Mutations in a minibinder designed against a Vibrio YdhG-like domain-containing protein

Target, a YdhG-like domain-containing protein from Vibrio: MQYDLDVRSDHKTLFLLIRRILIEDFKLLETRKQRITSYSTPNGGVCHMRTTKSGVDIGFLKGIHMIDTYNKLTGTGKVMRVLSIKDAELKIIIHYLSQAIKISTTTR

Starting binder: QPLSEFEKLTRAATFLLRLFVKMDVPESRMDEAEAVARELVARFGSREELKAELRRRFPPEAQ

This is the structural model for those sequences.
């Protein structure tokens, strides 16, 4: 499981910080898959997360609807966007995670 | 024992999310809110004390 790599990664502290926010603050359901860990509500998937050599990647399943104030979203897919972070920058983390939750809970 | 840097970060994040998601504090106050949250978490206050102080500094709109 990718999760087992993530908790042993050089970036495990950042991974565990974001994981704690997703589970404890946003009450998301964690599903550990072979290549990534997914976070969802009863209405559907919100994001995936895994560590990389450079940091933590968070894939937002409805990322096209997010405001990218800090110009940190990447990806060329129709709806999914990726945030790659290497530091615990709370304003960046809060800006993107709060939007992902609002989009998924309000589903317009 | 003092809180680890990890525990300080998680507490600060939790209360920032409360401000911006639950209490609708505008994101223009993000830098101010983060500085306040980090200051208060460093004092090793309870979650209720931190919540009360953040509400005092960032009150909801008056009715």
């Amino acid at each position: 499981m990718q999760y087992d790599l993530d908790v042993r990664s050089d970036h495990k502290t950042l991974f565990l910080l974001i994981r704690r926010i997703l589970i404890e603050d946003f009450k998301l359901l964690e599903t550990r898959k072979q290549r990534i860990t997914s976070y969802s509500t009863p209405n559907g998937g919100v994001c995936h997360m895994r560590t990389t050599k450079s940091g933590v990647d968070i894939g937002f399943l409805k990322g096209i609807h997010m405001i990218d104030t800090y110009n940190k979203l990447t990806g060329t897919g129709k709806v999914m966007r990726v945030l790659s972070i290497k530091d615990a920058e709370l304003k960046i983390i809060i800006h993107y995670l709060s939007q992902a939750i609002k989009i998924s809970t309000t589903t317009r | 024992q003092p809180l680890s840097e990890f525990e300080k970060l998680t507490r600060a994040a939790t209360f920032l999310l409360r401000l911006f998601v639950k209490m609708d504090v505008p994101e223009s106050r993000m830098d101010e809110a983060e500085a306040v949250a980090r200051e208060l978490v460093a004092r090793f206050g309870s979650r209720e004390e931190l919540k009360a102080e953040l509400r005092r500094r960032f009150p909801p709109e008056a009715q």

All structures and effects came from computational prediction, and none was confirmed experimentally.

Design 1 changed the binder's A to I at position 12 and T to E at position 14, and was predicted to destabilize binding greatly. In the parent, A12 had grazed target L90 and T14 had hydrogen-bonded to target D25. The variant could not be placed reliably, so neither mutation could be singled out.

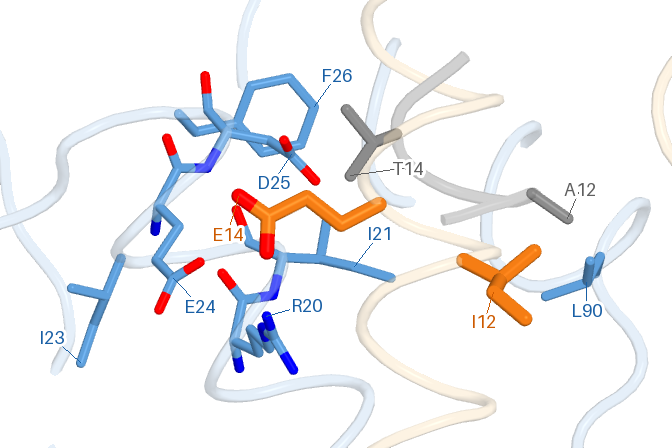
Mutations at positions 12 and 14 on the parent's pose, near target L90 and D25, with old side chains gray, new ones orange and target residues blue. Throughout, dashed lines are the polar contacts of just the one model drawn; the discussion ignores those that don't recur across predictions.

With L to V at position 9 and A to L at position 13, design 2 had a far looser predicted hold. Binder L9 had rested on target L90, and A13 on target I21. No dependable pose emerged, but valine may have fallen short, or leucine crowded a tight space.

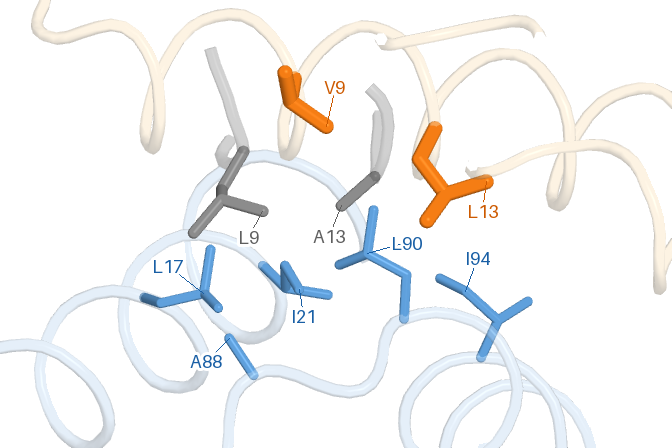
Mutations at positions 9 and 13 on the parent's pose, near target L90 and I21.

On the prediction for design 3, F to L at position 20, E to Q at position 27 and P to R at position 60 would make binding much weaker. Binder F20 had brushed target I94 and K102, E27 had hydrogen-bonded to target H95, and P60 had lacked steady contact. The new contacts were unresolved.

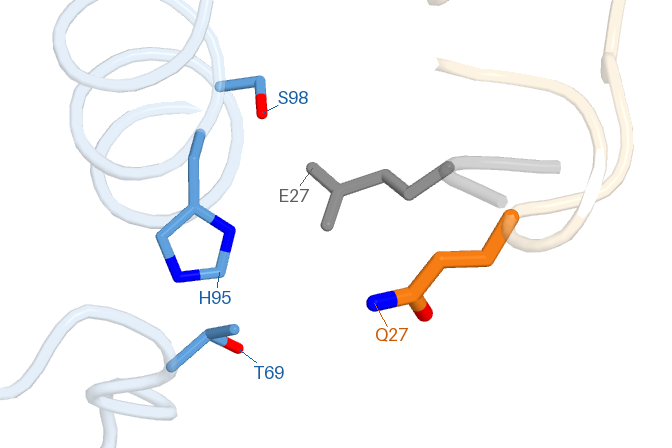
E to Q at position 27 on the parent's pose, near target H95 and S98.

Design 4, with L to V at position 9 and E to Y at position 27, was computed to destabilize binding severely. Its placement was uncertain. Valine again shortened the side chain facing target L90, while tyrosine may have disrupted the hydrogen bond to target H95.

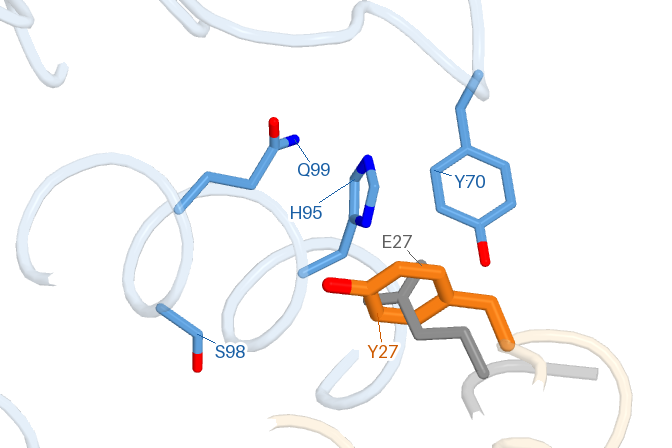
E to Y at position 27, near target Y70, H95 and S98.

Design 5 introduced T to H at position 14 and R to D at position 38, and its modelled hold was far looser. Binder T14 had bonded to target D25, whereas R38 had only skimmed target A88 and L90. Without a credible pose, the cause remained open.

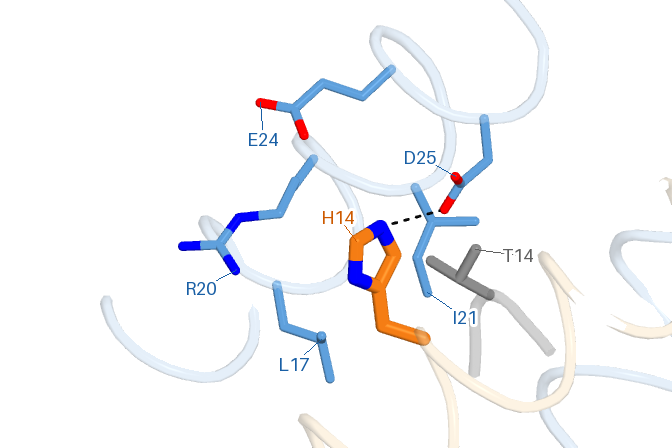
T to H at position 14, near target I21 and D25.

In design 6, L to M at position 9 and D to G at position 24 were expected to weaken binding sharply. Binder L9 had lain against target L90, and D24 had just reached target K102. Glycine may have made the binder's loop too flexible, although the complex was too uncertain to interpret.

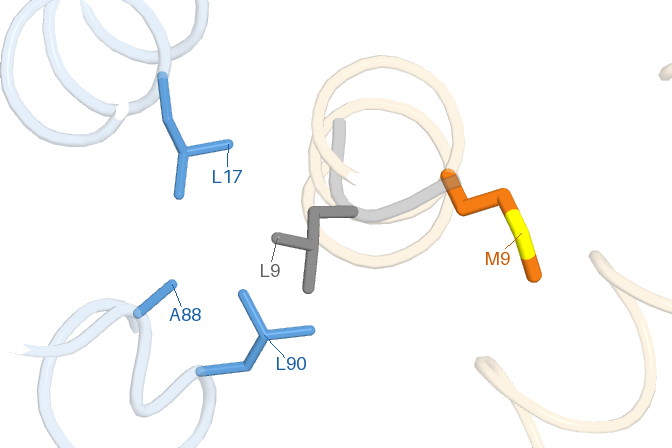
L to M at position 9 on the parent's pose, near target L17 and L90.

Design 7 paired L to M at position 9 with T to A at position 10, and was predicted to stabilize binding. Binder M9 kept target L90 and added target L17, which A10 gave up while remaining against target R20. Binder L17 also gained target I21, perhaps because the smaller alanine let the first helix settle closer. Both mutations were carried forward.

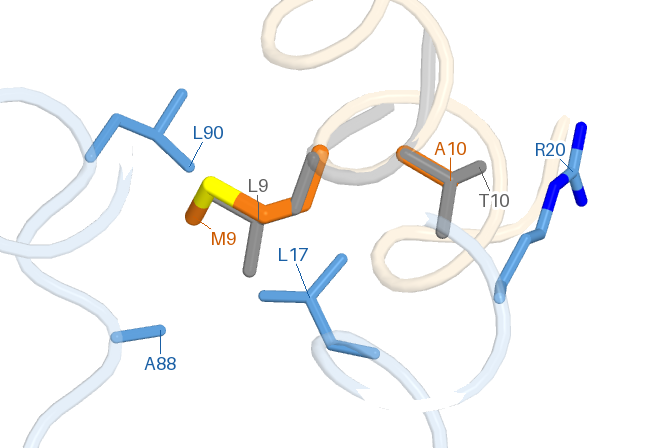
Mutations at positions 9 and 10, near target L17, R20 and L90.

After E to Q at position 7 and E to Y at position 34, the computed hold of design 8 was much looser. Binder E7 had formed a salt bridge with target R20, and E34 had lightly touched target L90 and K91. No clear pose resulted, but removing negative charges beside basic residues was a plausible cost.

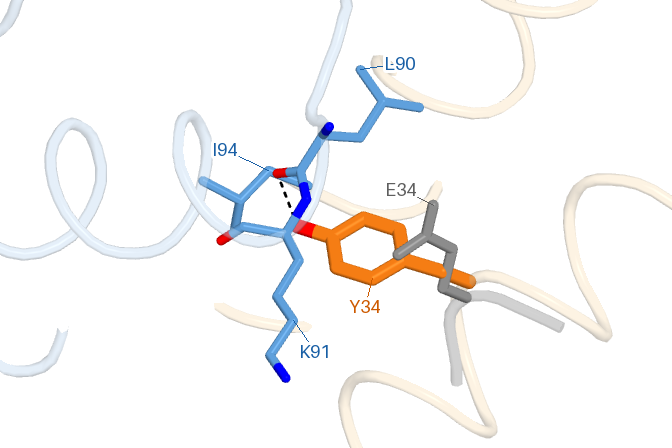
E to Y at position 34, near target L90, K91 and I94.

As modelled in design 9, A to F at position 13, L to K at position 16 and R to M at position 38 would make binding far weaker. Binder A13 had met target I21, and binder L16 had covered target L90 and I94, while R38 was peripheral. The new arrangement was undetermined, but bulk or charge may have disrupted this hydrophobic patch.

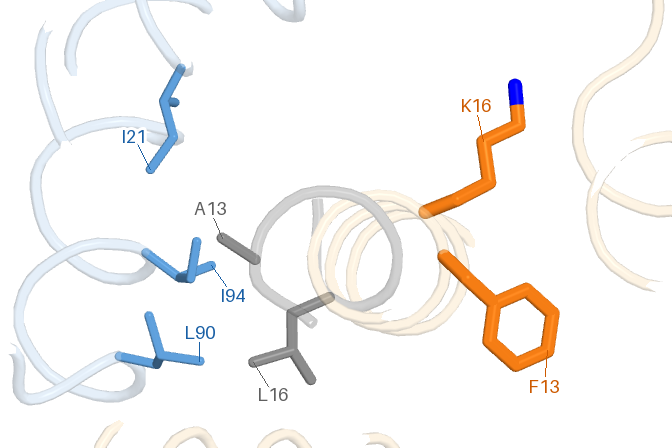
Mutations at positions 13 and 16 on the parent's pose, near target I21, L90 and I94.

Design 10 combined F to P at position 6, E to T at position 27 and D to N at position 31, and was predicted to be strongly destabilizing for binding. It found no settled pose. Binder F6 had packed against target L16 and L17, E27 had bonded to target H95, and D31 had paired with target K91. Any of these could have been lost, and proline can also distort a helix.

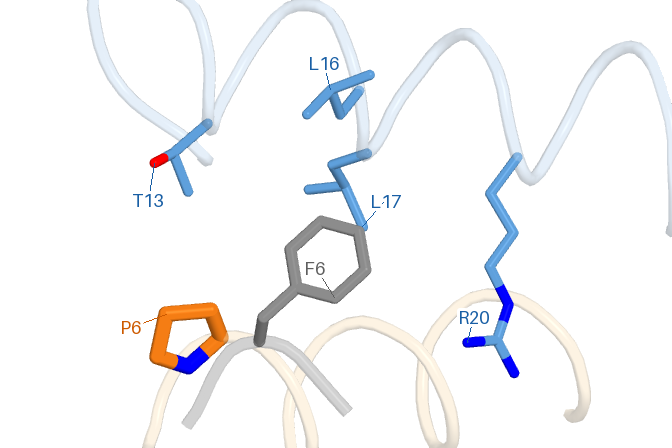
F to P at position 6 on the parent's pose, near target L16 and L17.

Design 11 carried M to W at position 9, T to R at position 14 and V to W at position 21, and its expected hold was far looser. The parent residues had contacted target L17 and L90, D25, and S98, respectively. The larger replacements may have prevented close approach, though no trustworthy structure showed this.

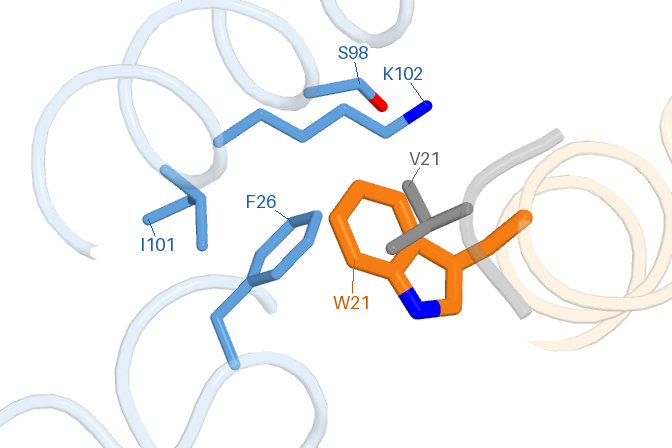
V to W at position 21, near target F26, S98 and I101.

For design 12, L to A at position 17, E to H at position 34 and R to P at position 38 gave much weaker predicted binding. Binder L17 had spanned target I21, D25, F26 and I94, while the other two were marginal. With the pose undefined, lost packing and a proline-disrupted second helix were both possible causes.

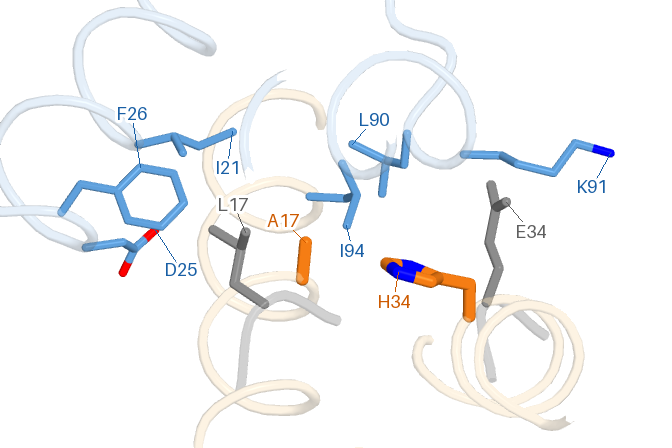
Mutations at positions 17 and 34 on the parent's pose, near target F26, K91 and I94.

Design 13, with M to L at position 9 and E to Q at position 27, was computed to stabilize binding. The restored L9 kept methionine's contacts with target L17 and L90. Binder Q27, whose amide can donate and accept hydrogen bonds, engaged target S98 as well as H95, and binder D24 gained a salt bridge to target K102. These polar contacts may explain the gain, and this design became the parent.

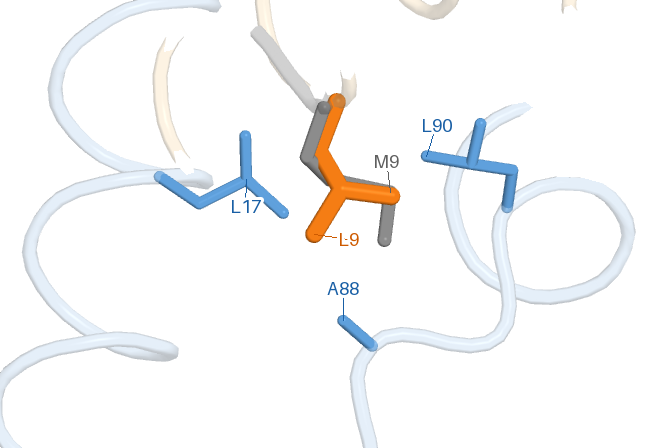
M to L at position 9, near target L17, A88 and L90.

With T to S at position 14 and F to L at position 20, design 14 had a much looser modelled hold. Binder T14 had bonded to and packed against target D25, and F20 had made a backbone hydrogen bond to target K102. Both replacements could in principle keep those bonds, so side-chain shape may have mattered, but the pose was unreliable.

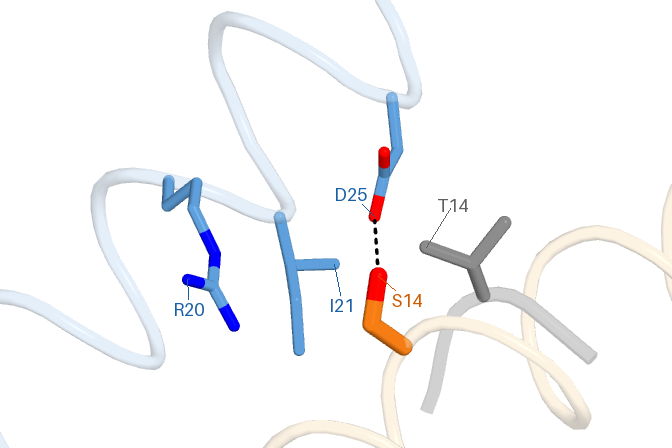
T to S at position 14, near target R20, I21 and D25.

On the prediction for design 15, T to E at position 14, L to T at position 17 and L to G at position 54 would make binding stronger. Binder E14 lost the hydrogen bond and put a like charge beside target D25. T17 kept target D25 and F26 but lost I21, I94 and S98. Binder V21 exchanged target K102 for F26, and position 54 stayed off the interface. These contacts did not readily explain the gain. All three mutations were retained.

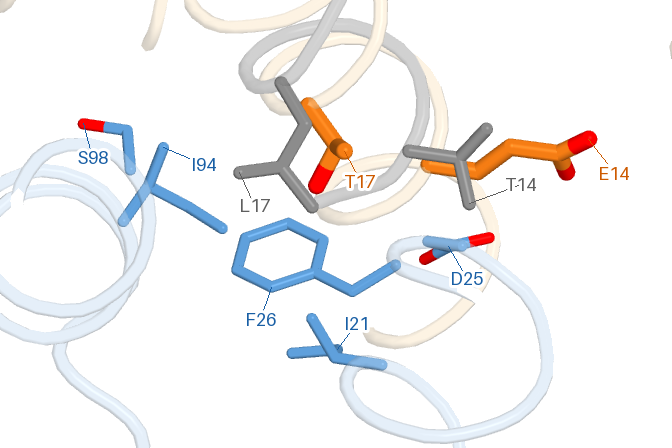
Mutations at positions 14 and 17, near target D25 and F26.

Design 16 changed L to F at position 16 and R to N at position 47, and was predicted to destabilize binding greatly. Binder F16 added target K91 to L90 and I94, N47 removed a like charge near target R20, and R38 bonded to the backbone of target A88. However, binder F20, D24 and Q27 lost their links to target I94, K102 and S98, respectively, suggesting that the larger ring displaced that end of the interface.

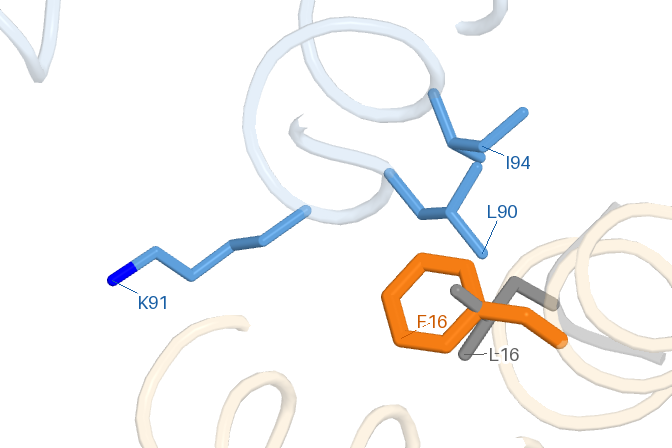
L to F at position 16, near target L90, K91 and I94.

Design 17 introduced A to L at position 13, M to H at position 30 and R to D at position 38, and its computed hold was far looser. Binder M30 had lain across target K91, I94 and H95, while R38 remained marginal. No firm placement emerged. Polar histidine may have fitted poorly, or leucine may have crowded target I21.

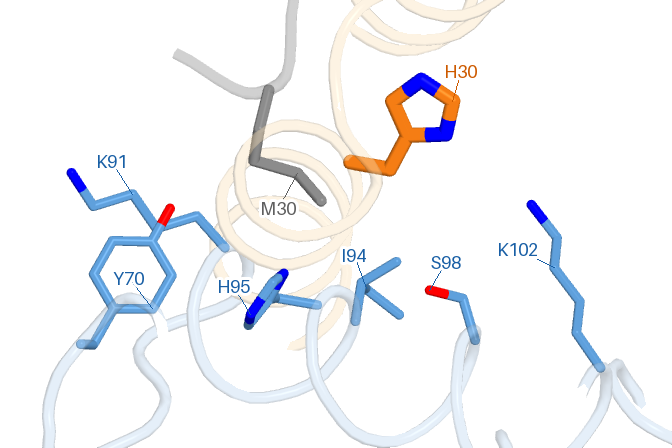
M to H at position 30 on the parent's pose, near target K91, I94 and H95.

In design 18, A to I at position 12 and P to G at position 59 were expected to strengthen binding. Binder I12 turned a glancing touch on target L90 into hydrophobic packing, a likely contribution since position 59 made no steady contact. Binder F20 lost target I94, and R47 no longer lay near the like charge of target R20. Both mutations passed into the parent.

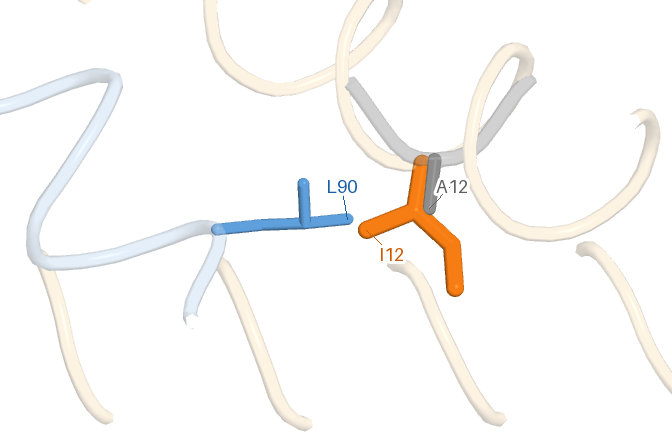
A to I at position 12, beside target L90.

Design 19, with K to I at position 22 and P to R at position 60, was predicted to be about neutral for binding. Neither position engaged the target consistently before or after, and the parent was kept.

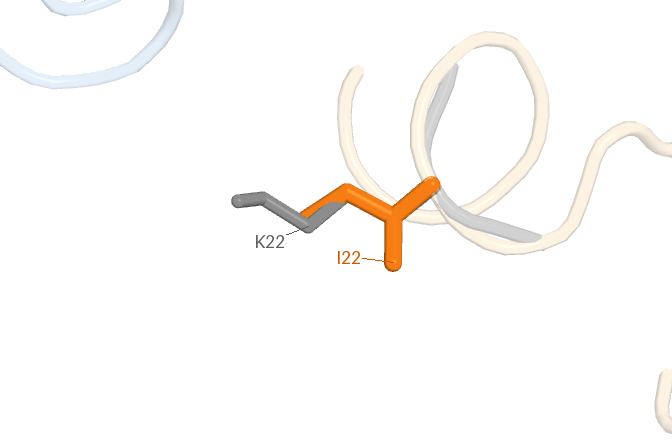
K to I at position 22, with no target residue close enough to draw.

The best overall was design 18, with far better predicted binding than the start: QPLSEFEKLARIAEFLTRLFVKMDVPQSRMDEAEAVARELVARFGSREELKAEGRRRFGPEAQ

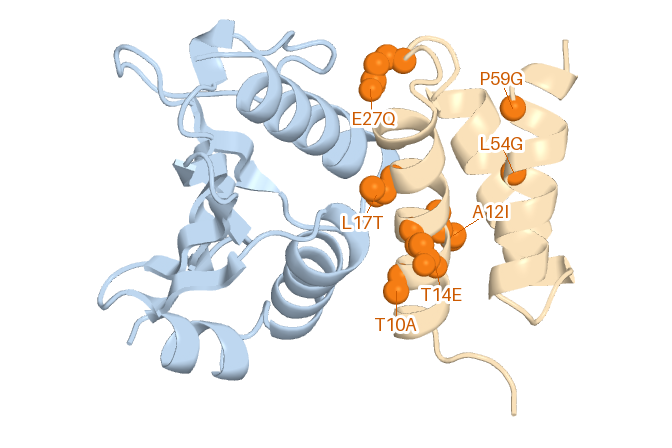
The final complex, with the target pale blue, the binder pale orange and side chains differing from the start as orange spheres.

Taken together, the predictions favored a binder helix with a hydrophobic face: F6 on target L16 and L17, binder L9, I12 and L16 around target L90, and V21 on target F26, S98 and I101. Alanines at positions 10 and 13 suited the approach to target R20 and I21, and binder M30 covered target I94. Around this core they favored acidic E7, D24 and D31 opposite target R20, K102 and K91, respectively, and the amide of Q27 beside target H95 and S98. Binder E14 and T17 were accepted against target D25, but context mattered, since I12 and E14 together had fared badly in the starting sequence.

The predictions disfavored designs with bulk at binder positions 13 or 21, valine at 9, lysine or phenylalanine at 16, leucine at 20, proline within the contacting helices, or loss of the salt-bridging acids. Because every design changed several residues, these individual preferences remained inferences.